# Nanobody mutations at the surface of an Acidiphilium VRR-NUC domain

Target, a VRR-NUC domain-containing protein from Acidiphilium sp.: MGAKSPGVTRPKGKPKRVARPAVAPEADVLAETMLALSRIGALVMRNNSGALRDAQGRLVRFGMKGSADIIACYQGRFVAVECKQQGKRPSPDQVRYAVAVRNAEGIYVVVRSKEDAEYLASYLVATRPSLL

Starting binder, a 124-residue nanobody: QVQLVESGGGLVQTGDSLRLSCAASGRTFRLFYMGWFRQAPGKERELVAAINTIVEKTYYADFAKGRFTISRDNAKNMLYLRMSSLKPEDTAVYYCAASTDLSFSDRPEYWDYWGQGTQVTVSS

Modelled complex:
Amino acid sequence: MGAKSPGVTRPKGKPKRVARPAVAPEADVLAETMLALSRIGALVMRNNSGALRDAQGRLVRFGMKGSADIIACYQGRFVAVECKQQGKRPSPDQVRYAVAVRNAEGIYVVVRSKEDAEYLASYLVATRPSLL
Amino acid sequence: QVQLVESGGGLVQTGDSLRLSCAASGRTFRLFYMGWFRQAPGKERELVAAINTIVEKTYYADFAKGRFTISRDNAKNMLYLRMSSLKPEDTAVYYCAASTDLSFSDRPEYWDYWGQGTQVTVSS
């Protein structure tokens, strides 16, 4: 009388897929932004800044306080990019830096995702200065 | 640096349509988003709709989907909100807003420039 088939067992050998987090780390955003800018032909540099204590406990600063994570040049325009996690705002030092960049007629933006990085690239291409 | 001036508000009846306009002037070249927020008495300011200024991607609050349409005339620096099938709960002051932030946000504190608002009143 009717065989049941619930006992057919396959080898368990395939790993489960691991869901990615919904929020990208700042390092992933930084890498995506550098790639997007490089693809349009910008000169792109990672910009490091911070502070460390030396062996004597003295504070040693490097880079400009509040400066952006990425510095780029695109067709003669200075472009500073701060990479932040979603929902994070620039620090007061970063706001002061942003104002300084904009007063010098540079471009300062915050990116929080790959979509933002791609929008930045599209913005720069769409707003290219005319060649003289 | 950027000035935003709304117009087109008024008193209408349930089921009516209304178009709001926002004129932008000044240093508008750094605006990544323009949008509409609203504030009803006793409530917090909330996003209605927004538009990306370069690729013109649109964003709508759930209550606006299917009833409201945001659009922009780049040549005139105008932003529009066409509202149809209006309901009494749509009664609010409507604000034009703009953002210099490349990231989209529906939170008012991320928006840099604001108009003074235009009243929309929808009667029963």

The site comprised a target helix bearing Asp116, Tyr119, Leu120 and Tyr123, a strand from Tyr108 to Val111, and the nearby Arg89, Arg102 and Arg112. The starting nanobody met it with all three binding loops, CDR1, CDR2 and CDR3. Numbering is sequential along each chain and follows no antibody scheme.

Nothing was measured experimentally, and all structures and binding effects are computational predictions. At each step, a script mutated the incumbent, the best design up to that point.

## The helix and adjoining strand

Step 1 introduced proline in place of Phe32, valine in place of Ile54 and methionine in place of Leu102. All three original residues lay against target Tyr119. Phe32 also touched Val109 and Tyr123, Ile54 touched Tyr123, and Leu102 touched Asp116 and Leu120. The result was a large predicted gain, and the variant became the incumbent.

Met102 kept leucine's contacts, added target Val109, Val110, Val111 and Tyr123, and formed a backbone hydrogen bond with Val110, as did binder Thr100. Pro32 stayed on both target tyrosines, and Val54 reached Ala126. Flexible methionine probably suited the hydrophobic space between helix and strand, although its contribution was not isolated.

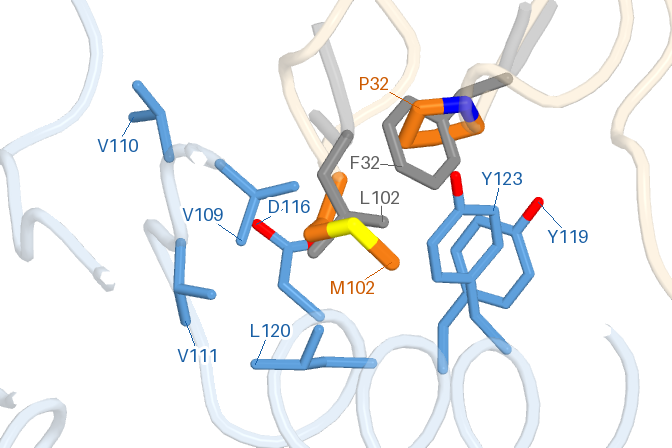
Methionine in place of Leu102 and proline in place of Phe32 near target Val109 to Val111, Tyr119 and Tyr123, with old side chains gray, new ones orange and target residues blue. Here and below, any dashes link polar atoms that lie close in one sampled model; some don't hold up in repeat predictions, and the text doesn't count them.

Step 2 placed methionine in place of Arg30, whose backbone bonded to target Tyr123, and tyrosine in place of Met102, which bridged helix and strand. By the model, this variant was far less likely to bind, and it was discarded. It could not be positioned reliably on the target. A rigid, hydroxyl-bearing ring may have been too bulky for methionine's space.

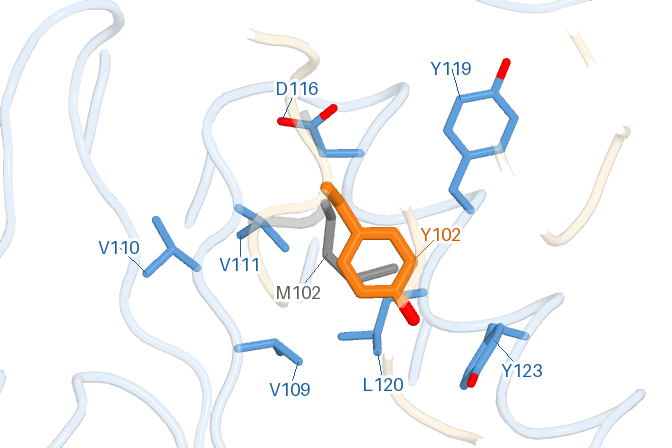
Tyrosine in place of Met102, with target Val109 to Val111, Asp116, Tyr119, Leu120 and Tyr123.

## The charged rim

Step 3 combined aspartate in place of Arg107, which had no consistent target contact, with asparagine in place of Asp112, which grazed target Arg102. The pair was computed to be favorable and was carried forward. Asp107 formed a salt bridge with target Arg89, binder Ser103 gained a hydrogen bond to Gln86, and Asn112 had no lasting partner. Reversing a positive charge near an arginine-rich surface plausibly helped.

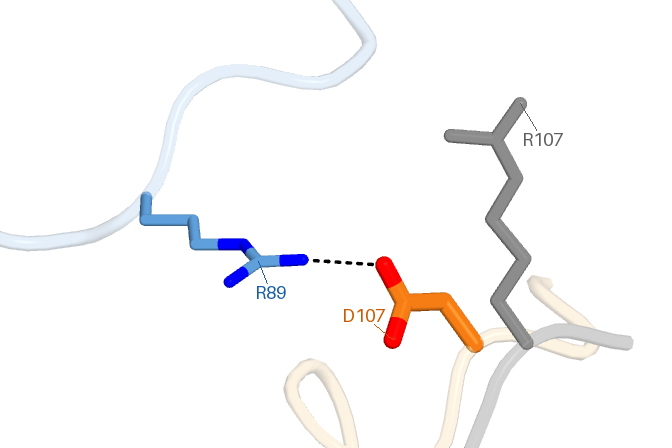
Aspartate in place of Arg107, with target Arg89.

Step 4 tested glutamate in place of Val54, tyrosine in place of Asp101 and leucine in place of Ser103. Val54 had rested on target Tyr119, Tyr123 and Ala126, Asp101 had paired with Arg112, and Ser103 had bonded to Gln86. A large predicted loss followed, leaving the incumbent unchanged. No dependable binding geometry emerged. The mutations removed two polar partners and put a charge on a hydrophobic patch, any of which could have been responsible.

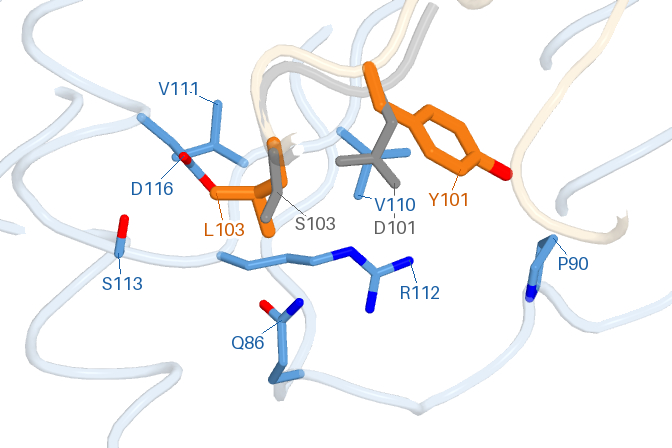
Leucine in place of Ser103 and tyrosine in place of Asp101, overlaid on the earlier design's pose near target Gln86, Val110, Arg112 and Asp116.

Step 5 brought serine in place of Arg30, aspartate in place of Val55 and glutamate in place of Tyr113. Arg30 had bonded to target Tyr123 through its backbone, Val55 had no regular contact, and Tyr113 had leaned on Arg102. The variant was more likely to bind, by the model, and replaced the incumbent.

Glu113 made a salt bridge with target Arg102, Ser30 preserved the backbone bond, and Asp55 remained unengaged. All three mutations made the binder more negative, which may have complemented the target's arginines.

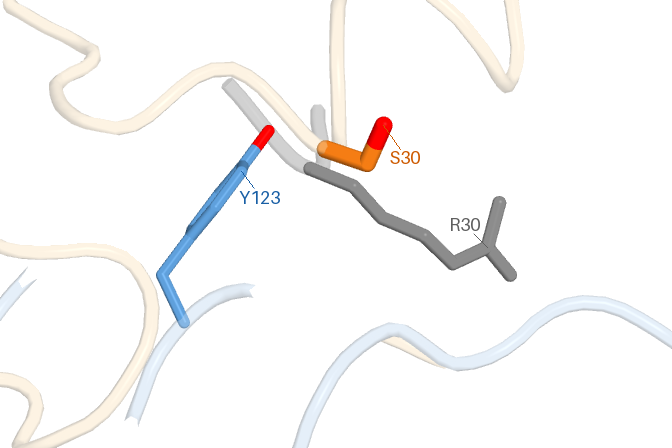
Serine in place of Arg30, with target Tyr123.

## The strand edge and neighboring helices

Step 6 used glycine in place of Glu56, which had no stable target contact, and serine in place of Thr100, which touched target Arg102 and bonded backbone to backbone with Val110. Predicted binding was essentially unchanged, and the incumbent was retained. Ser100 kept that bond and added hydrogen bonds to Arg102 and the Tyr108 backbone, while Gly56 stayed unengaged. Binder Glu113 lost its salt bridge, perhaps offsetting the additions.

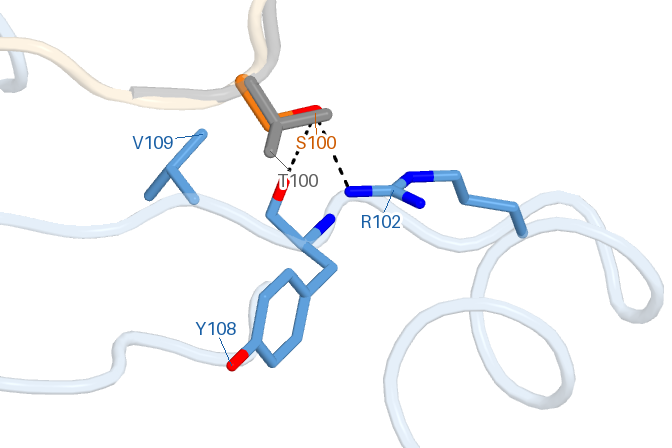
Serine in place of Thr100, with target Arg102, Tyr108 and Val109.

Step 7 introduced proline in place of Arg27, which brushed target Glu105, and leucine in place of Pro32, which contacted Tyr119 and Tyr123. These mutations were computed to be strongly unfavorable and were dropped.

The nanobody shifted on the target, with Leu32 touching only Tyr123 and Pro27 skimming Arg102. Binder Tyr33, Val54 and Met102 lost contact with Tyr119, Ala126 and Tyr123, respectively. Moving a proline within CDR1 may have reshaped the loop, and new contacts elsewhere apparently did not compensate.

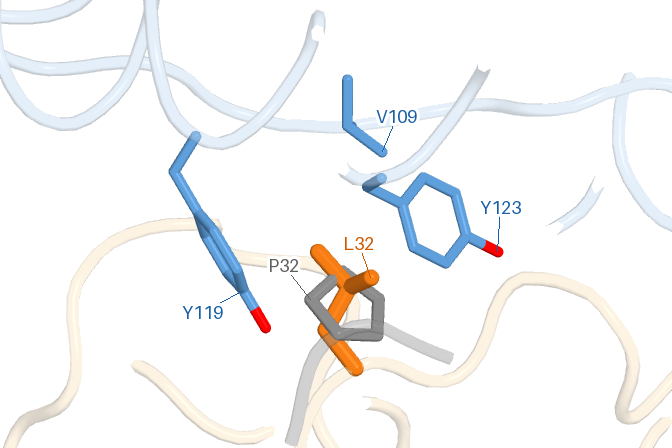
Leucine in place of Pro32, with target Val109, Tyr119 and Tyr123.

Step 8 put tyrosine in place of Thr100, beside target Arg102 and Val110, and tyrosine in place of Trp111, which had no persistent contact. This yielded a predicted gain and a new incumbent. Tyr100 spread across target Ala98, Arg102, Tyr108, Val109 and Val110 while keeping the backbone bond. Tyr111 remained uninvolved, so the likelier explanation was that the ring at 100 covered surface beyond threonine's reach.

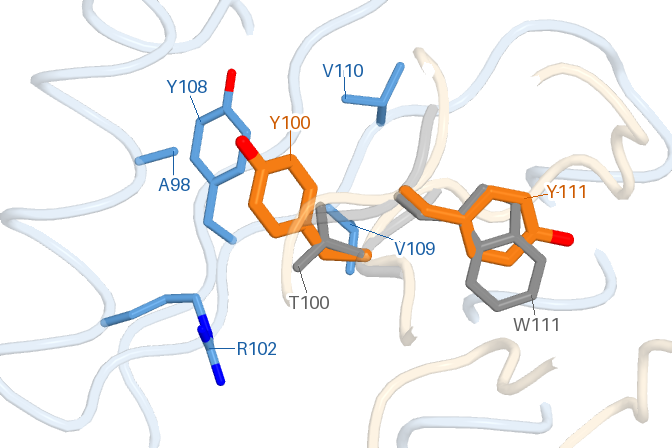
Tyrosine in place of both Thr100 and Trp111, with target Ala98, Arg102 and Tyr108 to Val110.

## Around the target arginines

Step 9 combined phenylalanine in place of Leu31, serine in place of Asp101 and aspartate in place of Glu109. Leu31 had rested against target Arg102, while Asp101 and Glu109 had formed salt bridges with Arg112 and Arg89, respectively. The model rated the variant less likely to bind, and it was set aside.

Asp109 maintained its bridge, but Ser101 offered Arg112 only a hydrogen bond and no longer touched Val110. Phe31 made only glancing contact with Arg102 and Tyr123. The missing charge pair and looser packing were both plausible causes.

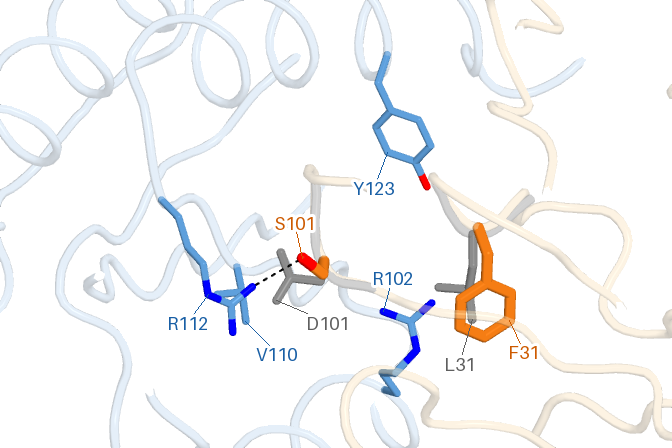
Serine in place of Asp101 and phenylalanine in place of Leu31, with target Arg102, Val110, Arg112 and Tyr123.

Step 10 tested glycine in place of Thr28, phenylalanine in place of Leu31 and leucine in place of Glu113. All three originals met target Arg102, through a light touch, packing and a salt bridge, respectively. The outcome was a predicted loss, so the incumbent stood. Gly28 and Leu113 had no steady partners, and Phe31 again sat loosely. Arg102 was left with less support, which probably mattered.

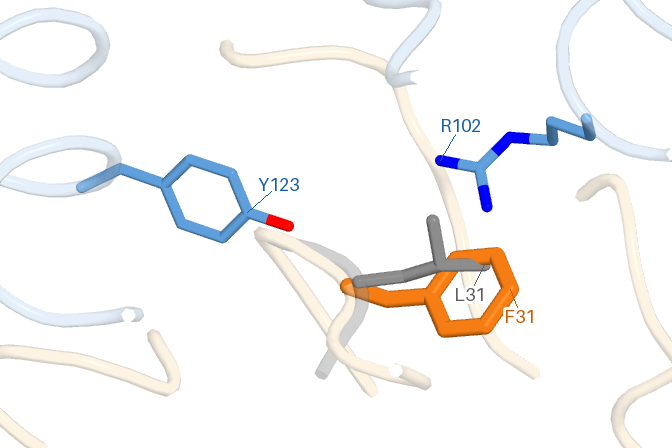
Phenylalanine in place of Leu31, with target Arg102 and Tyr123.

Step 11 introduced proline in place of Asn52, arginine in place of Tyr100 and arginine in place of Tyr110. Asn52 had hydrogen-bonded to target Tyr119, Tyr100 had covered the strand edge, and Tyr110 had touched Arg112 and bonded to the Gly87 backbone. Computed to be highly unfavorable, the combination was rejected.

The binder moved, Pro52 scarcely reached target Tyr119, and binder Pro32, Tyr33 and Val54 stopped packing against that ring. Arg100 lay near target Arg102, and Arg110 near target Arg112. Charge repulsion probably compounded the disruption at Tyr119.

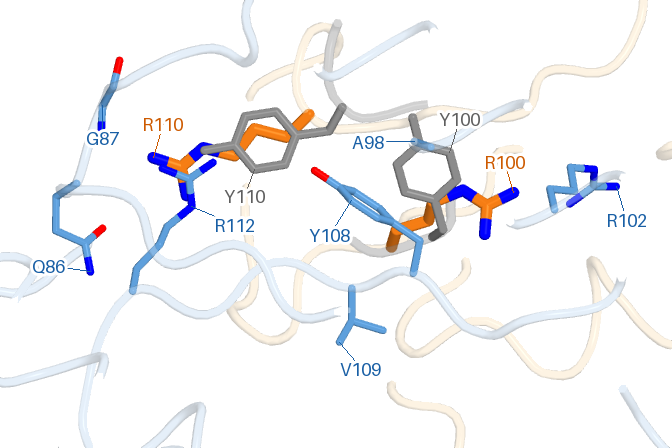
Arginine in place of both Tyr100 and Tyr110, with target Gly87, Arg102, Tyr108 and Arg112.

Step 12 paired proline in place of Tyr100, on the strand edge, with arginine in place of Tyr110, beside target Gly87 and Arg112. The variant was less likely to bind, by the model, and was not kept. Pro100 retained the backbone bond to target Val110 but packed only against Tyr108. Arg110 again lacked the Gly87 bond and faced a like charge, while binder Asp107 took over from Glu109 at target Arg89. Reduced coverage and repulsion could each have contributed.

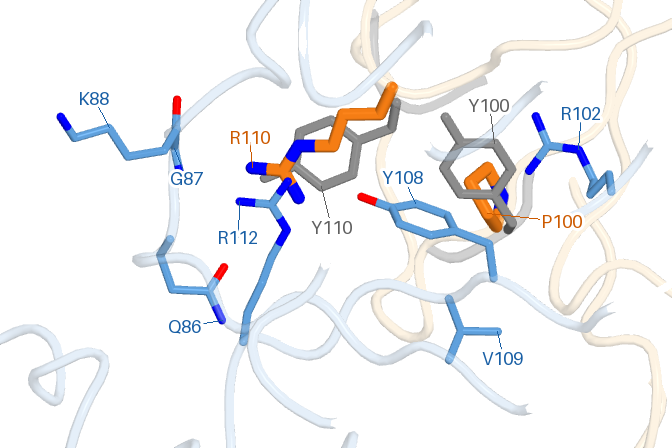
Proline in place of Tyr100 and arginine in place of Tyr110, with target Gly87, Arg102, Tyr108 and Arg112.

## The center of the site and its borders

Step 13 placed glutamate in place of Met102, between the target's helix and strand, and glutamine in place of Glu113, the partner of target Arg102. The predicted loss was large, and the incumbent remained. The model found no trustworthy arrangement of the complex. Burying a carboxylate among hydrophobic residues and near target Asp116 was probably costly, though a salt bridge was removed as well.

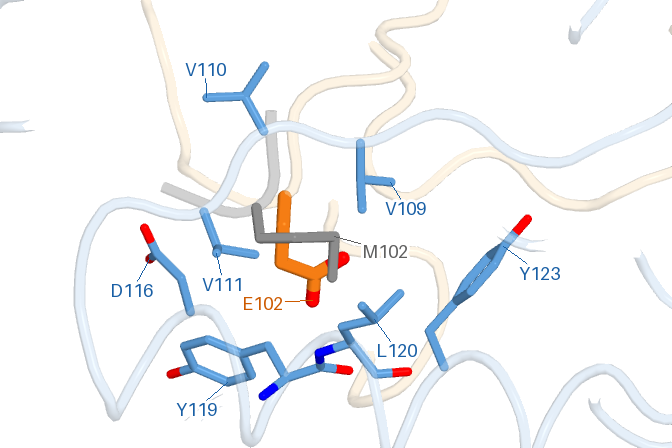
Glutamate in place of Met102, with target Val109 to Val111, Asp116, Tyr119, Leu120 and Tyr123.

Step 14 tested phenylalanine in place of Pro32, which lay on target Tyr119 and Tyr123, and arginine in place of Asp101, which paired with Arg112. By the model, binding became much less likely, and the variant was discarded. Its placement on the target was uncertain. Because the starting design had accommodated Phe32, the charge reversal opposite target Arg112 was the stronger suspect.

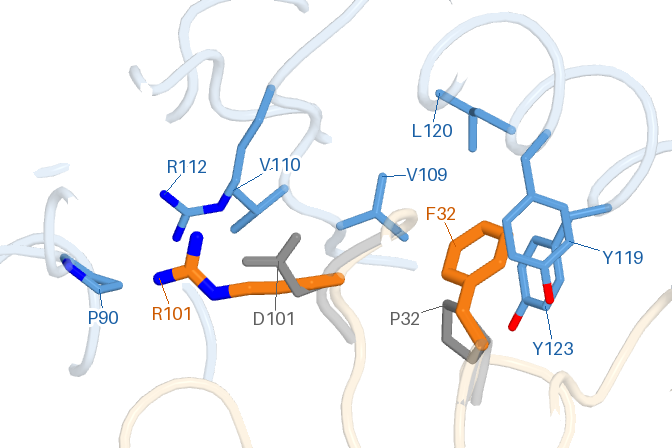
Phenylalanine in place of Pro32 and arginine in place of Asp101, overlaid on the earlier design's pose near target Val109, Arg112, Tyr119 and Tyr123.

Step 15 combined phenylalanine in place of Pro32, tryptophan in place of Tyr33 and aspartate in place of Tyr100. Pro32 and Tyr33 had both contacted target Tyr119, and Tyr100 had spanned Ala98, Arg102 and the strand. The set was computed to be very unfavorable and was not adopted.

Phe32 touched target Val109 and Tyr123, but neither it nor Trp33 held Tyr119, which binder Asp55 now contacted. Asp100 gained a salt bridge with Arg102 but gave up much of tyrosine's packing. The larger CDR1 side chains may have fitted the helix poorly.

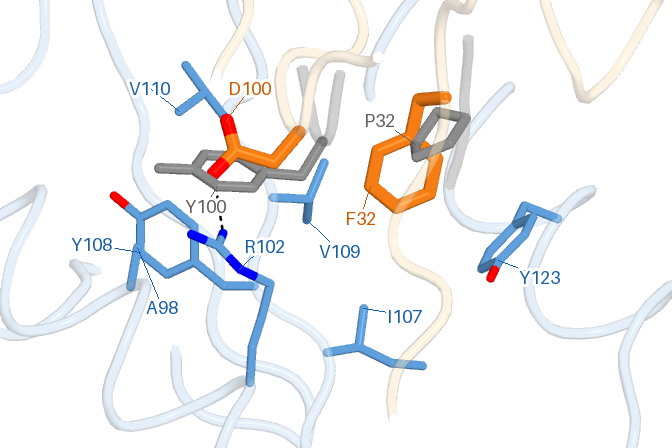
Aspartate in place of Tyr100 and phenylalanine in place of Pro32, with target Ala98, Arg102, Tyr108 to Val110 and Tyr123.

Step 16 used methionine in place of Leu31, aspartate in place of Tyr100 and leucine in place of Glu109. Leu31 and Tyr100 had both lain against target Arg102, and Glu109 had paired with Arg89. A predicted loss resulted, and the incumbent was kept.

Met31 only grazed target Arg102 and Tyr123. Leu109 still touched Arg89, with binder Asp107 supplying the salt bridge. Asp100 again paired with Arg102 but lost its packing against Ala98, Val109 and Val110, suggesting that a charge pair was a poor substitute for the ring.

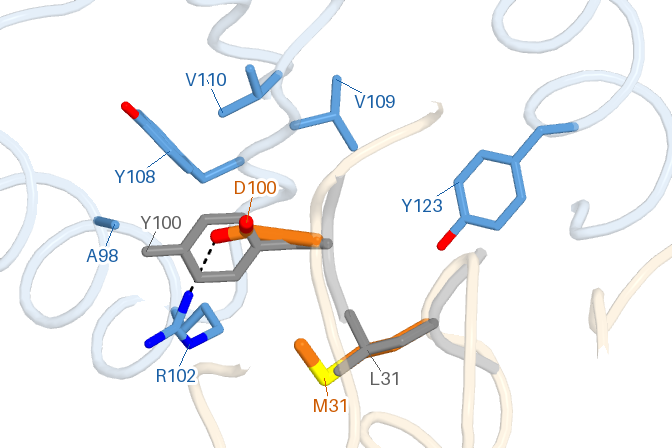
Aspartate in place of Tyr100 and methionine in place of Leu31, with target Ala98, Arg102, Tyr108 to Val110 and Tyr123.

## The resulting interface

The best design overall came from step 8 and carried the mutations of steps 1, 3, 5 and 8. By the model, it was far more likely to bind than the starting nanobody, and its interface was predicted with confidence.

Final binder: QVQLVESGGGLVQTGDSLRLSCAASGRTFSLPYMGWFRQAPGKERELVAAINTVDEKTYYADFAKGRFTISRDNAKNMLYLRMSSLKPEDTAVYYCAASYDMSFSDDPEYYNEWGQGTQVTVSS

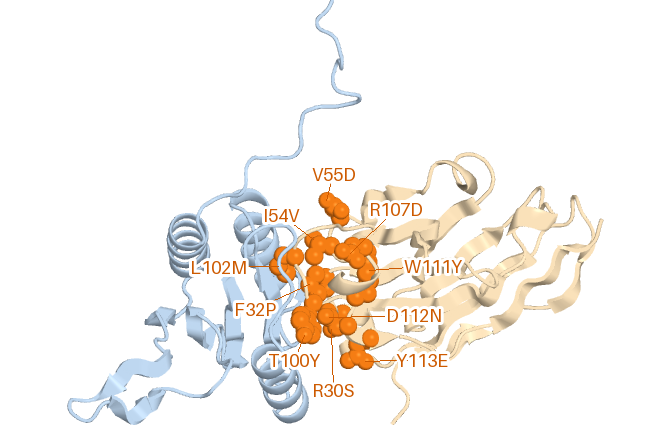
The whole final complex, with the target pale blue, the binder pale orange and side chains that differ from the start as orange spheres.

The predictions favored a hydrophobic center built on binder positions 100 and 102, both hydrogen-bonded through their backbones to target Val110. Position 102 suited a flexible, nonpolar methionine between helix and strand, and position 100 a broad aromatic ring. Compact Pro32 and Val54, together with Tyr33 and Asn52, held the helix around target Tyr119.

At the rim, the predictions favored acidic side chains facing the target's arginines: Asp101 at Arg112, Glu113 at Arg102, and Glu109 or Asp107 at Arg89. Binder Leu31 added packing against Arg102, while Ser103 and Tyr110 bonded to the target loop at Gln86 and Gly87.

Although the mutations were tested only in groups, the predictions argued against a ring or a charge at binder position 102, aspartate or proline at 100, arginine at 100, 101 or 110, larger residues at 31 to 33, and changes that loosened the hold on target Tyr119.